# Substitutions in a nanobody against a bacterial CoA-binding protein

Target, a bacterial CoA-binding protein: MRTIAVVGLSDRPDRESHIVAAYLQRHGYRIVPVNPAVREVLGERSYPDLAAIPPEVAIDVVDVFRKPEFIPAVVDDAIARGARAVWMQLGLAHNAAAEKARAAGLAVVMDRCIKVEHARWAAAHPHGQP

Starting nanobody, numbered sequentially: QVQLVESGGGSVQAGGSLRLSCAASGSIRNFYSMAWFRQAPGKGREGVAVINVIGPPSDAVKGRFTISQDNAKNTLYLQMNSLKPEDTAMYYCAAVDAATPLSFGIGIEDYQYWGQGTQVTVSS

Structure prediction before any mutation:
Amino acid sequence: MRTIAVVGLSDRPDRESHIVAAYLQRHGYRIVPVNPAVREVLGERSYPDLAAIPPEVAIDVVDVFRKPEFIPAVVDDAIARGARAVWMQLGLAHNAAAEKARAAGLAVVMDRCIKVEHARWAAAHPHGQP
Amino acid sequence: QVQLVESGGGSVQAGGSLRLSCAASGSIRNFYSMAWFRQAPGKGREGVAVINVIGPPSDAVKGRFTISQDNAKNTLYLQMNSLKPEDTAMYYCAAVDAATPLSFGIGIEDYQYWGQGTQVTVSS
């Protein structure tokens, strides 16, 4: 099971962060919302930041829906929490933060929608085949 | 820059097992996808198993092969069980950088880094 912390996850169903998180949840991912303005999303408790997520929760991917000026702090937190990857959603990128994450051993994706890429992966790899 | 080196190939009887390794320079966590491909004599190169940051590990041989990675050793593995003569091929490790722009799907043409290959021969 992969756990995805969704930073900037909105409780409004029409927002891209919500649509993406709901998609991932339907496809068997554990979603951990990270948004200080929201108490619960998609039946999951929201945390004000990555550091507040209980340390026993392993975070595989940090999925970022925050403006670029906030990305460096999110990346610092992802590194400190031992995340395996940082995913900056469509239209979002930060080269210096990406370089820092990569130097710390994290995979980094920028300017891509994780829902779209998962759907492409699933269509190209039915039953887990390459 | 990035180098991939395969090992663990060899000759084995049908029904046997082999474990291939792929040593990577640089962290294997920095790749969007890593995969094993194979090429039998007279055939094109085909995907065998793949692992990436968002999807479950997958393989083309219906559970006989298992892809895995060890981040501490920067090594990708292919555990091959219940080997058959048709599995005889040169096996290649390949990778795609996570920073590389991706189009629709991940195919053989998207893999940027390739090892030299390791031969697997399965006798009947």
């Amino acid at each position: 099971m992969r756990t995805i912390a969704v930073v900037g996850l909105s409780d409004r169903p029409d927002r891209e962060s919500h649509i993406v998180a709901a998609y991932l949840q339907r496809h068997g991912y554990r979603i951990v919302p990270v948004n200080p303005a929201v108490r619960e999303v998609l039946g999951e408790r929201s945390y004000p930041d990555l550091a507040a997520i209980p340390p026993e929760v392993a975070i595989d991917v940090v999925d970022v829906f925050r403006k670029p000026e906030f990305i460096p702090a999110v990346v610092d937190d992802a590194i400190a929490r031992g995340a395996r990857a940082v995913w900056m959603q469509l239209g979002l990128a930060h080269n210096a933060a990406a370089e820092k994450a990569r130097a710390a051993g994290l995979a980094v994706v920028m300017d891509r929608c994780i829902k779209v890429e998962h759907a492409r992966w699933a269509a190209a790899h039915p039953h887990g085949q390459p | 820059q990035v180098q991939l080196v395969e090992s663990g190939g060899g000759s084995v009887q049908a029904g046997g097992s082999l474990r291939l390794s792929c040593a990577a320079s640089g962290s294997i966590r920095n790749f969007y996808s890593m995969a094993w491909f194979r090429q039998a004599p007279g055939k094109g190169r085909e995907g065998v198993a793949v692992i990436n940051v968002i999807g479950p590990p997958s393989d083309a041989v219906k559970g006989r092969f298992t892809i895995s990675q060890d981040n501490a050793k920067n090594t990708l593995y292919l555990q091959m069980n219940s080997l058959k003569p048709e599995d005889t091929a040169m096996y290649y490790c390949a990778a795609v950088d996570a920073a590389t722009p991706l189009s629709f799907g991940i195919g053989i043409e998207d893999y940027q880094y390739w090892g030299q290959g390791t031969q697997v021969t399965v006798s009947s």

All structures and binding effects here are predictions, not measurements, and may be mistaken.

## Step 1: F104I

Binder F104, in CDR3, rested against target R120. F104I scored above the starting design and became the incumbent. Isoleucine kept that contact, and binder N30 gained one with target L106. An aromatic ring was apparently unnecessary beside the arginine.

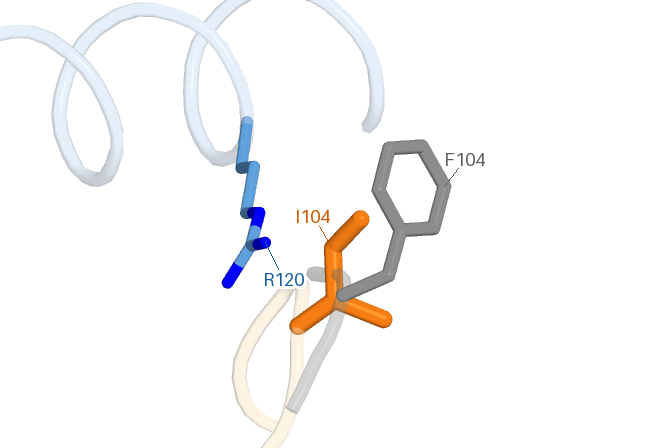
F104I beside target R120, with the old side chain gray, the new one orange and target residues blue. Only one of the repeated predictions is pictured each time, with dashes for its possible hydrogen bonds; some don't hold up in repeat predictions, and the text doesn't count them.

## Step 2: N30R/N52R/G55I/S58A

In CDR1, N30 touched target R84 and L106 and hydrogen-bonded to the G105 backbone. In CDR2, N52 lay against target W121, G55 grazed Y29 and W121, and S58 met H125, G128 and Q129. The variant scored far below the incumbent, with no reliable placement. Arginines near target R2 and R84 may have been repelled, though no substitution was isolated.

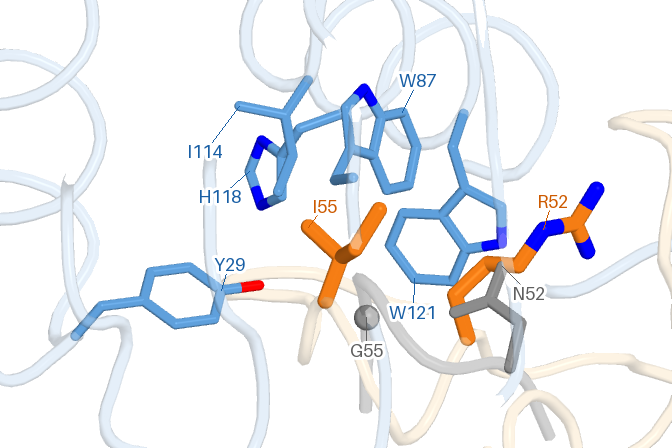
G55I and N52R with target Y29, W87, I114, H118 and W121.

## Step 3: Y32E/G55A/A99D/I104G

Binder Y32, in CDR1, covered target W87 and V109, and I104 met R120. Binder G55 brushed target Y29 and W121, as A99 did R102 and V108. The combination was computed to be strongly unfavorable, and its pose was uncertain. Placing carboxylates against nonpolar surface was one possible cost.

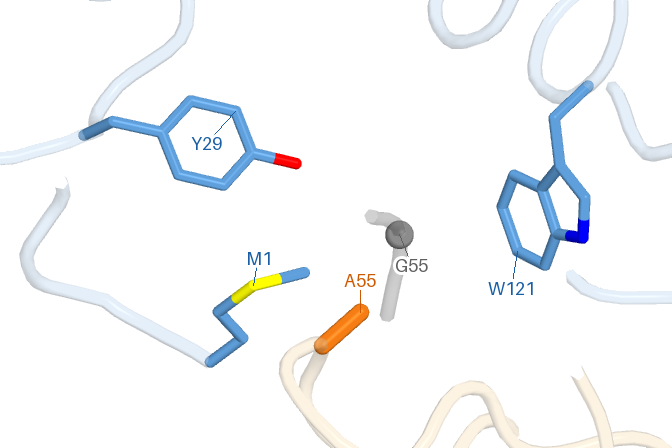
G55A overlaid on the earlier pose, with target M1, Y29 and W121.

## Step 4: Y32N

This step changed only the tyrosine lying on target W87 and V109. Y32N scored far below the incumbent and could not be positioned convincingly. A short, polar amide probably covered this hydrophobic patch poorly.

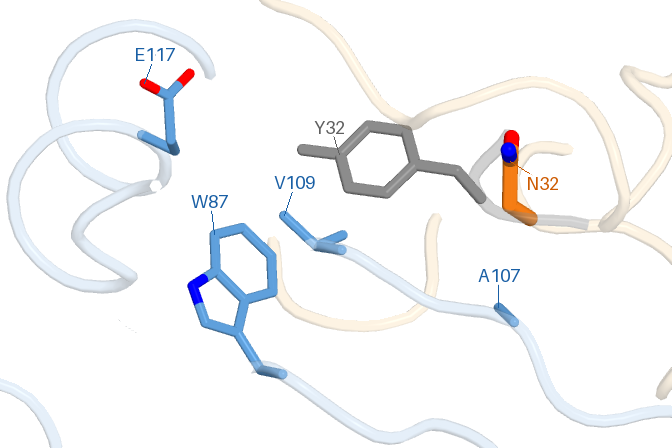
Y32N with target W87, A107, V109 and E117.

## Step 5: I54F

Binder I54, in CDR2, sat against target W87, I114 and H118, its backbone hydrogen-bonded to Y29. I54F was computed to be favorable and was carried forward. Phenylalanine kept those interactions and also rested against target Y29 and W121, suggesting that a flat ring filled this aromatic pocket more fully. The pose shifted, bringing binder A35 and F37 onto target P130.

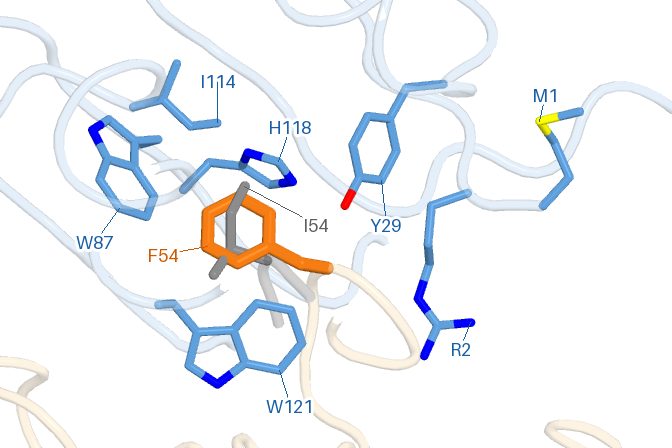
I54F with target M1, R2, Y29, W87, I114, H118 and W121.

## Step 6: Y32L

In the shifted pose, binder Y32 only skimmed target A107. Y32L scored about level with the incumbent, which was retained. Leucine settled against target A107 and V109, but binder V53 lost target A85 and binder L102 lost W87, among other rearrangements. Taken with Y32N, this suggested that hydrophobic bulk mattered more here than aromaticity.

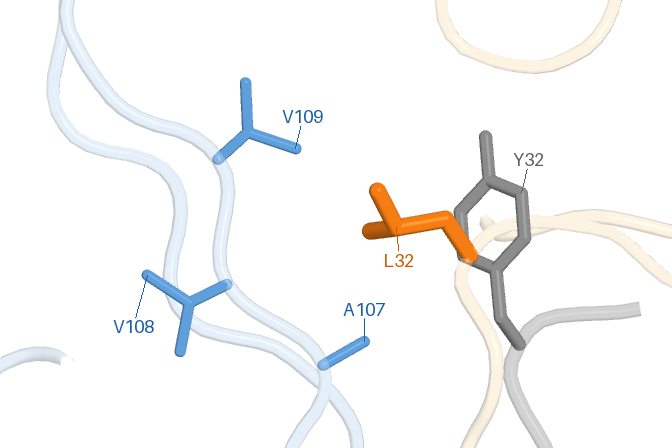
Y32L with target A107, V108 and V109.

## Step 7: N30Q

Binder N30 leaned on target R84. N30Q, which lengthened the side chain by a methylene, scored below the incumbent. Glutamine left R84 and made only glancing contact with target G105, so the shorter amide probably fitted this edge better.

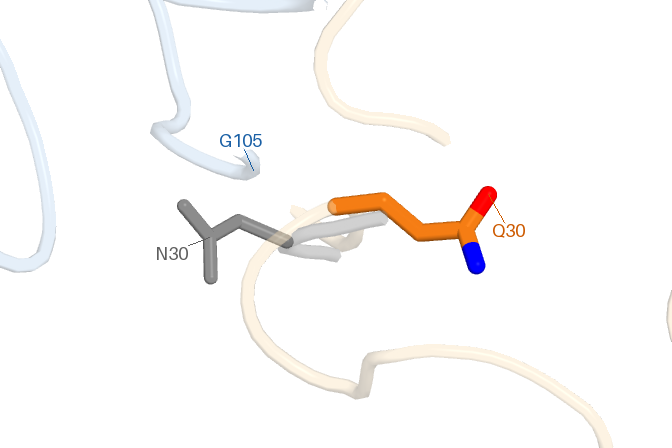
N30Q near target G105, with the old binder overlaid on the new pose.

## Step 8: N30R/N52R/P56F/P57Y

Binder N30 touched target R84, and N52 touched W121. Of the CDR2 prolines, P56 grazed target W121 and P57 lay against W121 and G128. The set was computed to be highly unfavorable, with no dependable pose. It shared both arginines with step 2, but losing the prolines could also have loosened the loop.

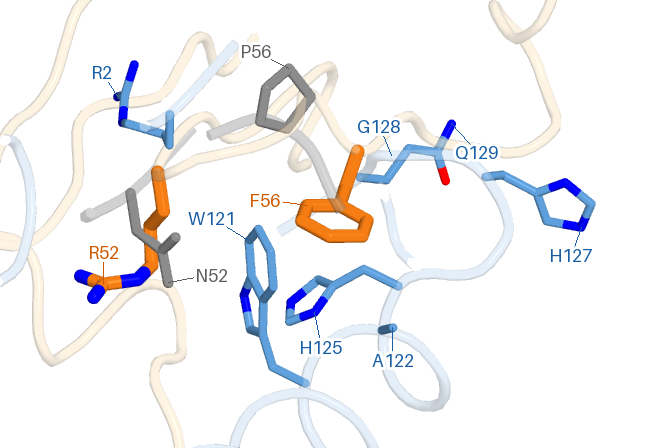
N52R and P56F overlaid on the earlier pose, with target R2, W121, H125 and neighbors.

## Step 9: G55A/L102P

Binder G55 lightly touched target R2 and W121, while L102, in CDR3, rested on W87 and V109. The pair scored above the incumbent and replaced it. In a shifted pose, A55 sat against target W121 and P102 merely brushed R112. Binder V53 reached target V61, F54 reached E117, and the V50 backbone bonded to Q129. The added methyl or a stiffer CDR3 may have helped, but their effects were not separated.

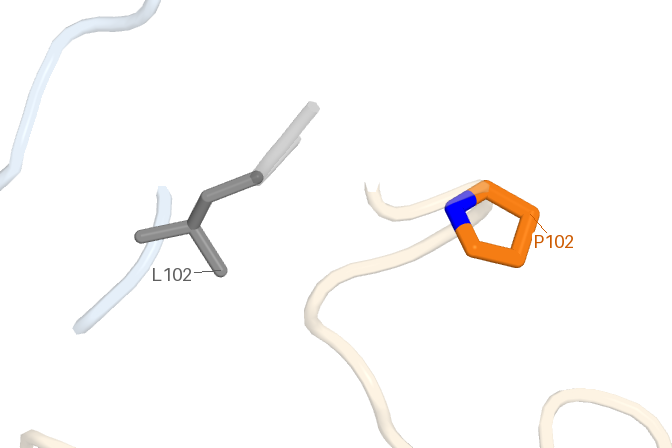
L102P, with the old binder overlaid on the new pose and no target residue near enough to draw.

## Step 10: F54Y/P102E

Binder F54 occupied the pocket of target Y29, W87, I114, E117, H118 and W121, and P102 skimmed R112. The variant scored far below the incumbent, and its placement was unresolved. Burying a hydroxyl may have been costly, although removing the proline was another candidate.

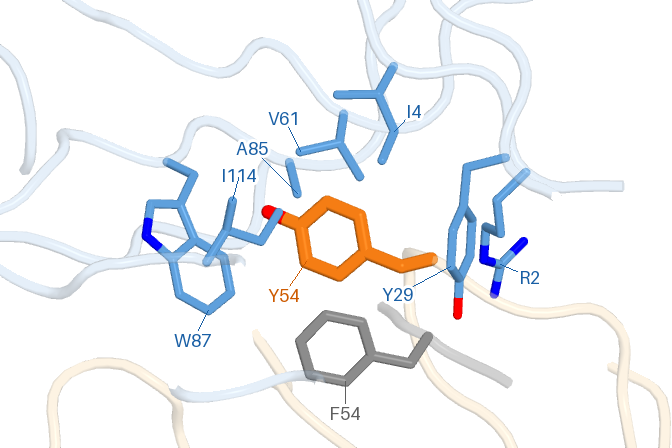
F54Y overlaid on the earlier pose, with target Y29, W87, I114 and neighbors.

## Step 11: V50M/I104A

Binder V50, in CDR2, touched target W121 and P130 and bonded through its backbone to Q129; I104 now met E117. This pair was computed to be strongly unfavorable. Methionine lay against target H125, G128 and P130, giving up W121 and the hydrogen bond, while alanine made no lasting contact. Binder S58 also lost its bond to target Q129. Either substitution could have been responsible.

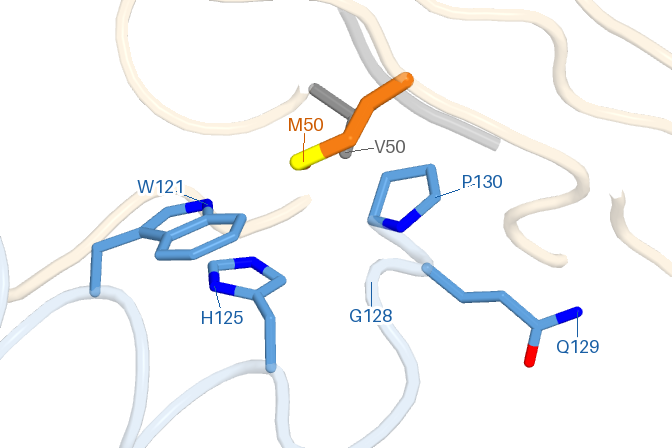
V50M with target W121, H125, G128, Q129 and P130.

## Step 12: V50P/D59E/P101E/G105T

Binder V50 engaged target W121, Q129 and P130. Binder D59, P101 and G105 made marginal contact with target Q129, R112 and R120, respectively. The design fell far below the incumbent and had no credible pose. Proline might have distorted the backbone at position 50, among several possible causes.

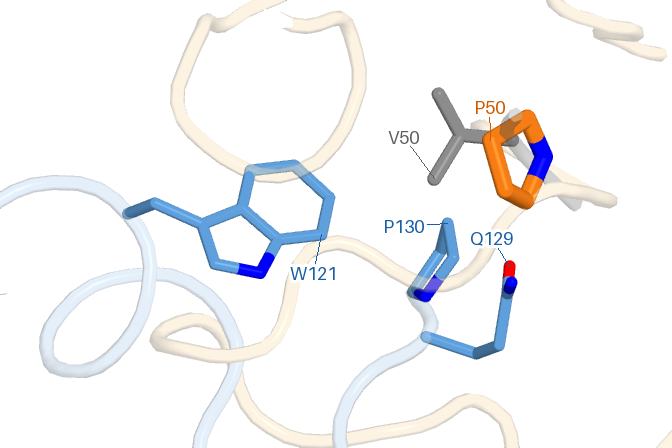
V50P overlaid on the earlier pose, with target W121, Q129 and P130.

## Step 13: F31M/N52W/A55V/A98Q

Binder N52 and A55 both lay against target W121, and the N52 backbone bonded to R2. Binder F31 grazed target A107, and A98 grazed V108 and V109. Together the substitutions were computed to be very unfavorable, leaving the pose in doubt. Larger side chains at 52 and 55 may have crowded the tryptophan.

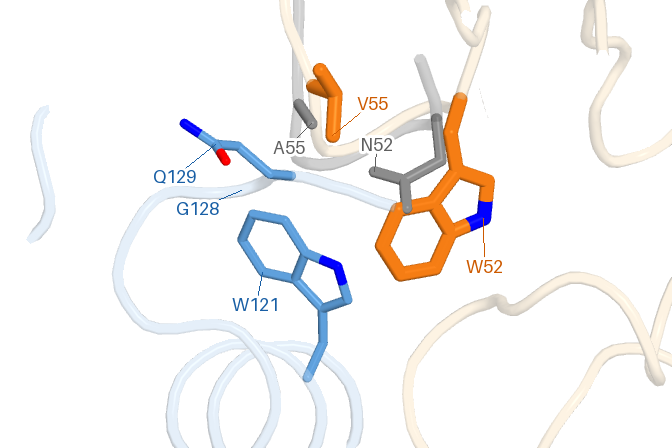
A55V and N52W with target W121, G128 and Q129.

## Step 14: N52V/F54Y/A98G/I106M

Binder N52 met target R2 and W121, F54 filled the aromatic pocket, A98 skimmed V108 and V109, and I106, in CDR3, touched W121. The variant scored far below the incumbent, without a trustworthy placement. Tyrosine at 54 was again a suspect, though again not tested alone.

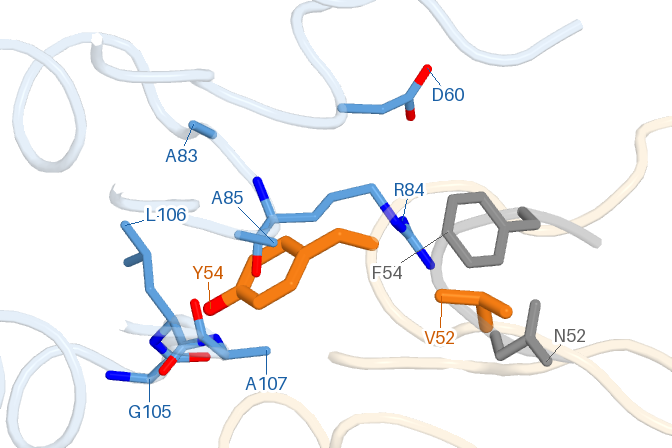
F54Y and N52V overlaid on the earlier pose, with target R84, A85, A107 and neighbors.

## Step 15: N52G

N52G removed the side chain lying against target W121, at a position whose backbone bonded to R2. It was computed to be strongly unfavorable. The R2 bond survived, but the W121 contact went, as did hydrogen bonds from binder N30 to target G105 and from binder V50 to target Q129. In this background, the asparagine may have steadied the loop.

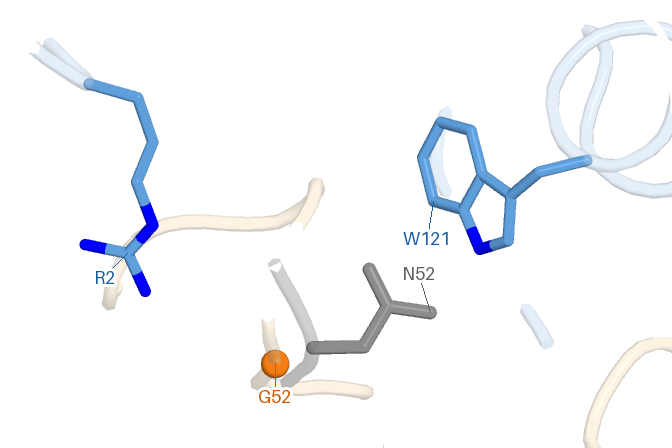
N52G with target R2 and W121.

## Step 16: I28D/Y32I/V53D/A55T

Binder I28 brushed target G105, Y32 again covered W87 and V109, V53 touched V61 and bonded through its backbone to R2, and A55 met W121. The set scored far below the incumbent, with no well-defined pose. Aspartate at 53 plausibly clashed with its nonpolar surroundings, but the other substitutions could have contributed.

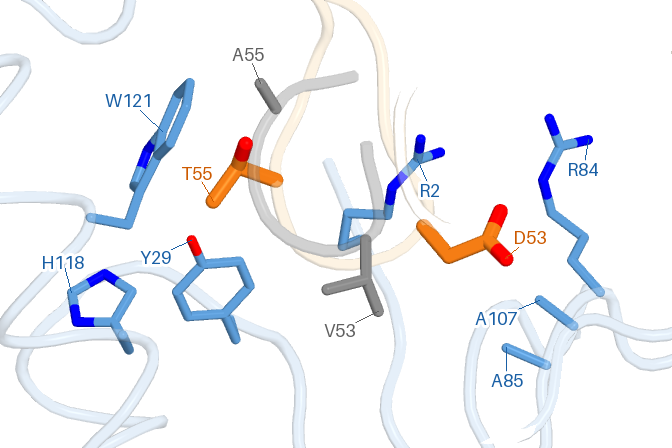
V53D and A55T overlaid on the earlier pose, with target R2, Y29, A85, W121 and neighbors.

## Step 17: G105S

Binder G105, in CDR3, had only a faint contact with target R120. G105S was computed to be highly unfavorable, and no firm placement emerged. So slight a contact did not explain this; the loop may have needed a backbone shape that glycine adopts most easily.

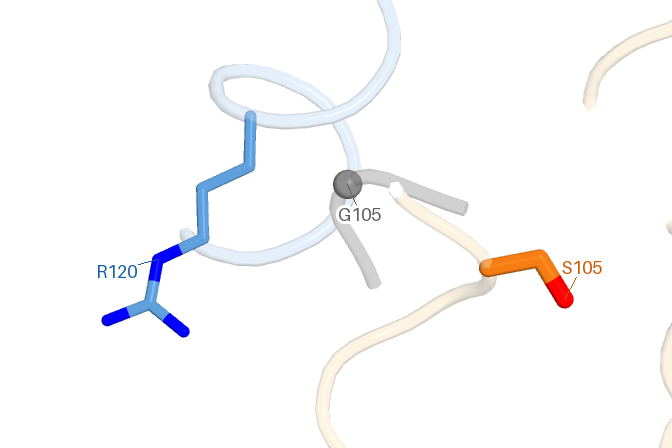
G105S overlaid on the earlier pose, with target R120.

## Step 18: I51V/N52G/S58G/I108A

Binder I51 grazed target R2, N52 engaged R2 and W121, S58 hydrogen-bonded to Q129, and I108 had no persistent contact. The combination scored above the incumbent and took its place. V51 still grazed target R2 and G52 kept the backbone bond, while G58 and A108 made no stable contact. Binder I106 gained target A124, and binder V53 lost target V61. These contacts did not explain the gain. Since N52G alone had scored far lower, its effect evidently depended on the accompanying substitutions.

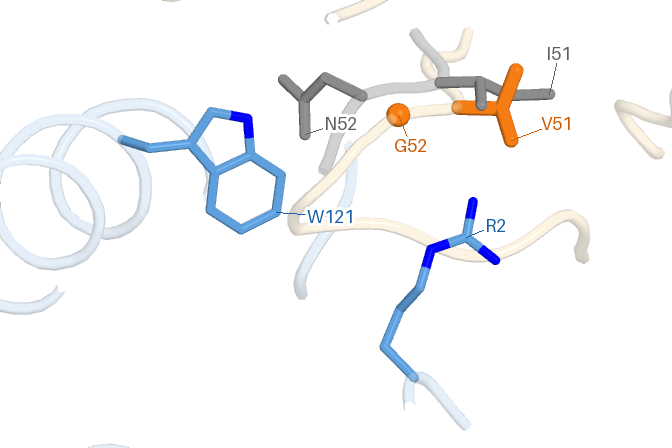
N52G and I51V with target R2 and W121.

## The resulting design and the target's preferences

The best design, from step 18: QVQLVESGGGSVQAGGSLRLSCAASGSIRNFYSMAWFRQAPGKGREGVAVVGVFAPPGDAVKGRFTISQDNAKNTLYLQMNSLKPEDTAMYYCAAVDAATPPSIGIGAEDYQYWGQGTQVTVSS

It carried I51V/N52G/I54F/G55A/S58G/L102P/F104I/I108A and scored far above the start, with a confidently predicted interface.

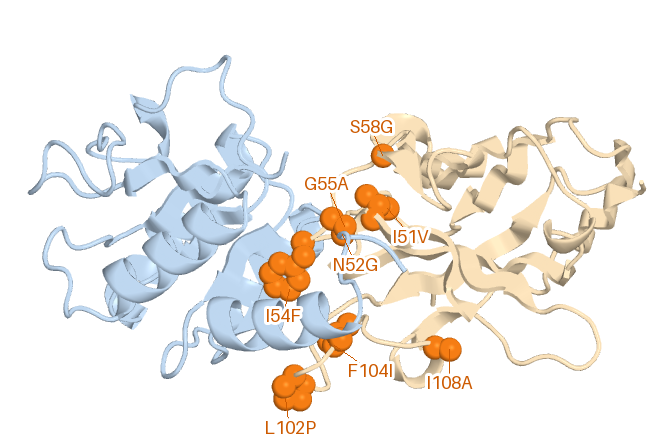
The final complex, with the target pale blue, the binder pale orange and changed side chains as orange spheres.

The predictions favored an interface centered on CDR2, with phenylalanine at 54 among target Y29, W87, I114, E117, H118 and W121. Around it they favored compact nonpolar residues: binder V53 on target W87, A55 on W121 and V50 on Q129 and P130. Backbone hydrogen bonds joined binder 52 and 55 to target R2, 54 to Y29 and 50 to Q129.

In CDR1, they favored asparagine at 30, beside target R84 and G105, and a sizable hydrophobic residue at 32, near target V109. In CDR3, they preferred isoleucine to phenylalanine at 104, and glycine to serine at 105.

The clearest things to avoid were the lone substitutions Y32N, N30Q, G105S and N52G, although the last was accommodated alongside I51V/S58G/I108A. Tyrosine at 54, bulky residues at 52 or 55, and charges at 32 or 53 appeared only in unfavorable combinations, so the predictions argued against them less firmly.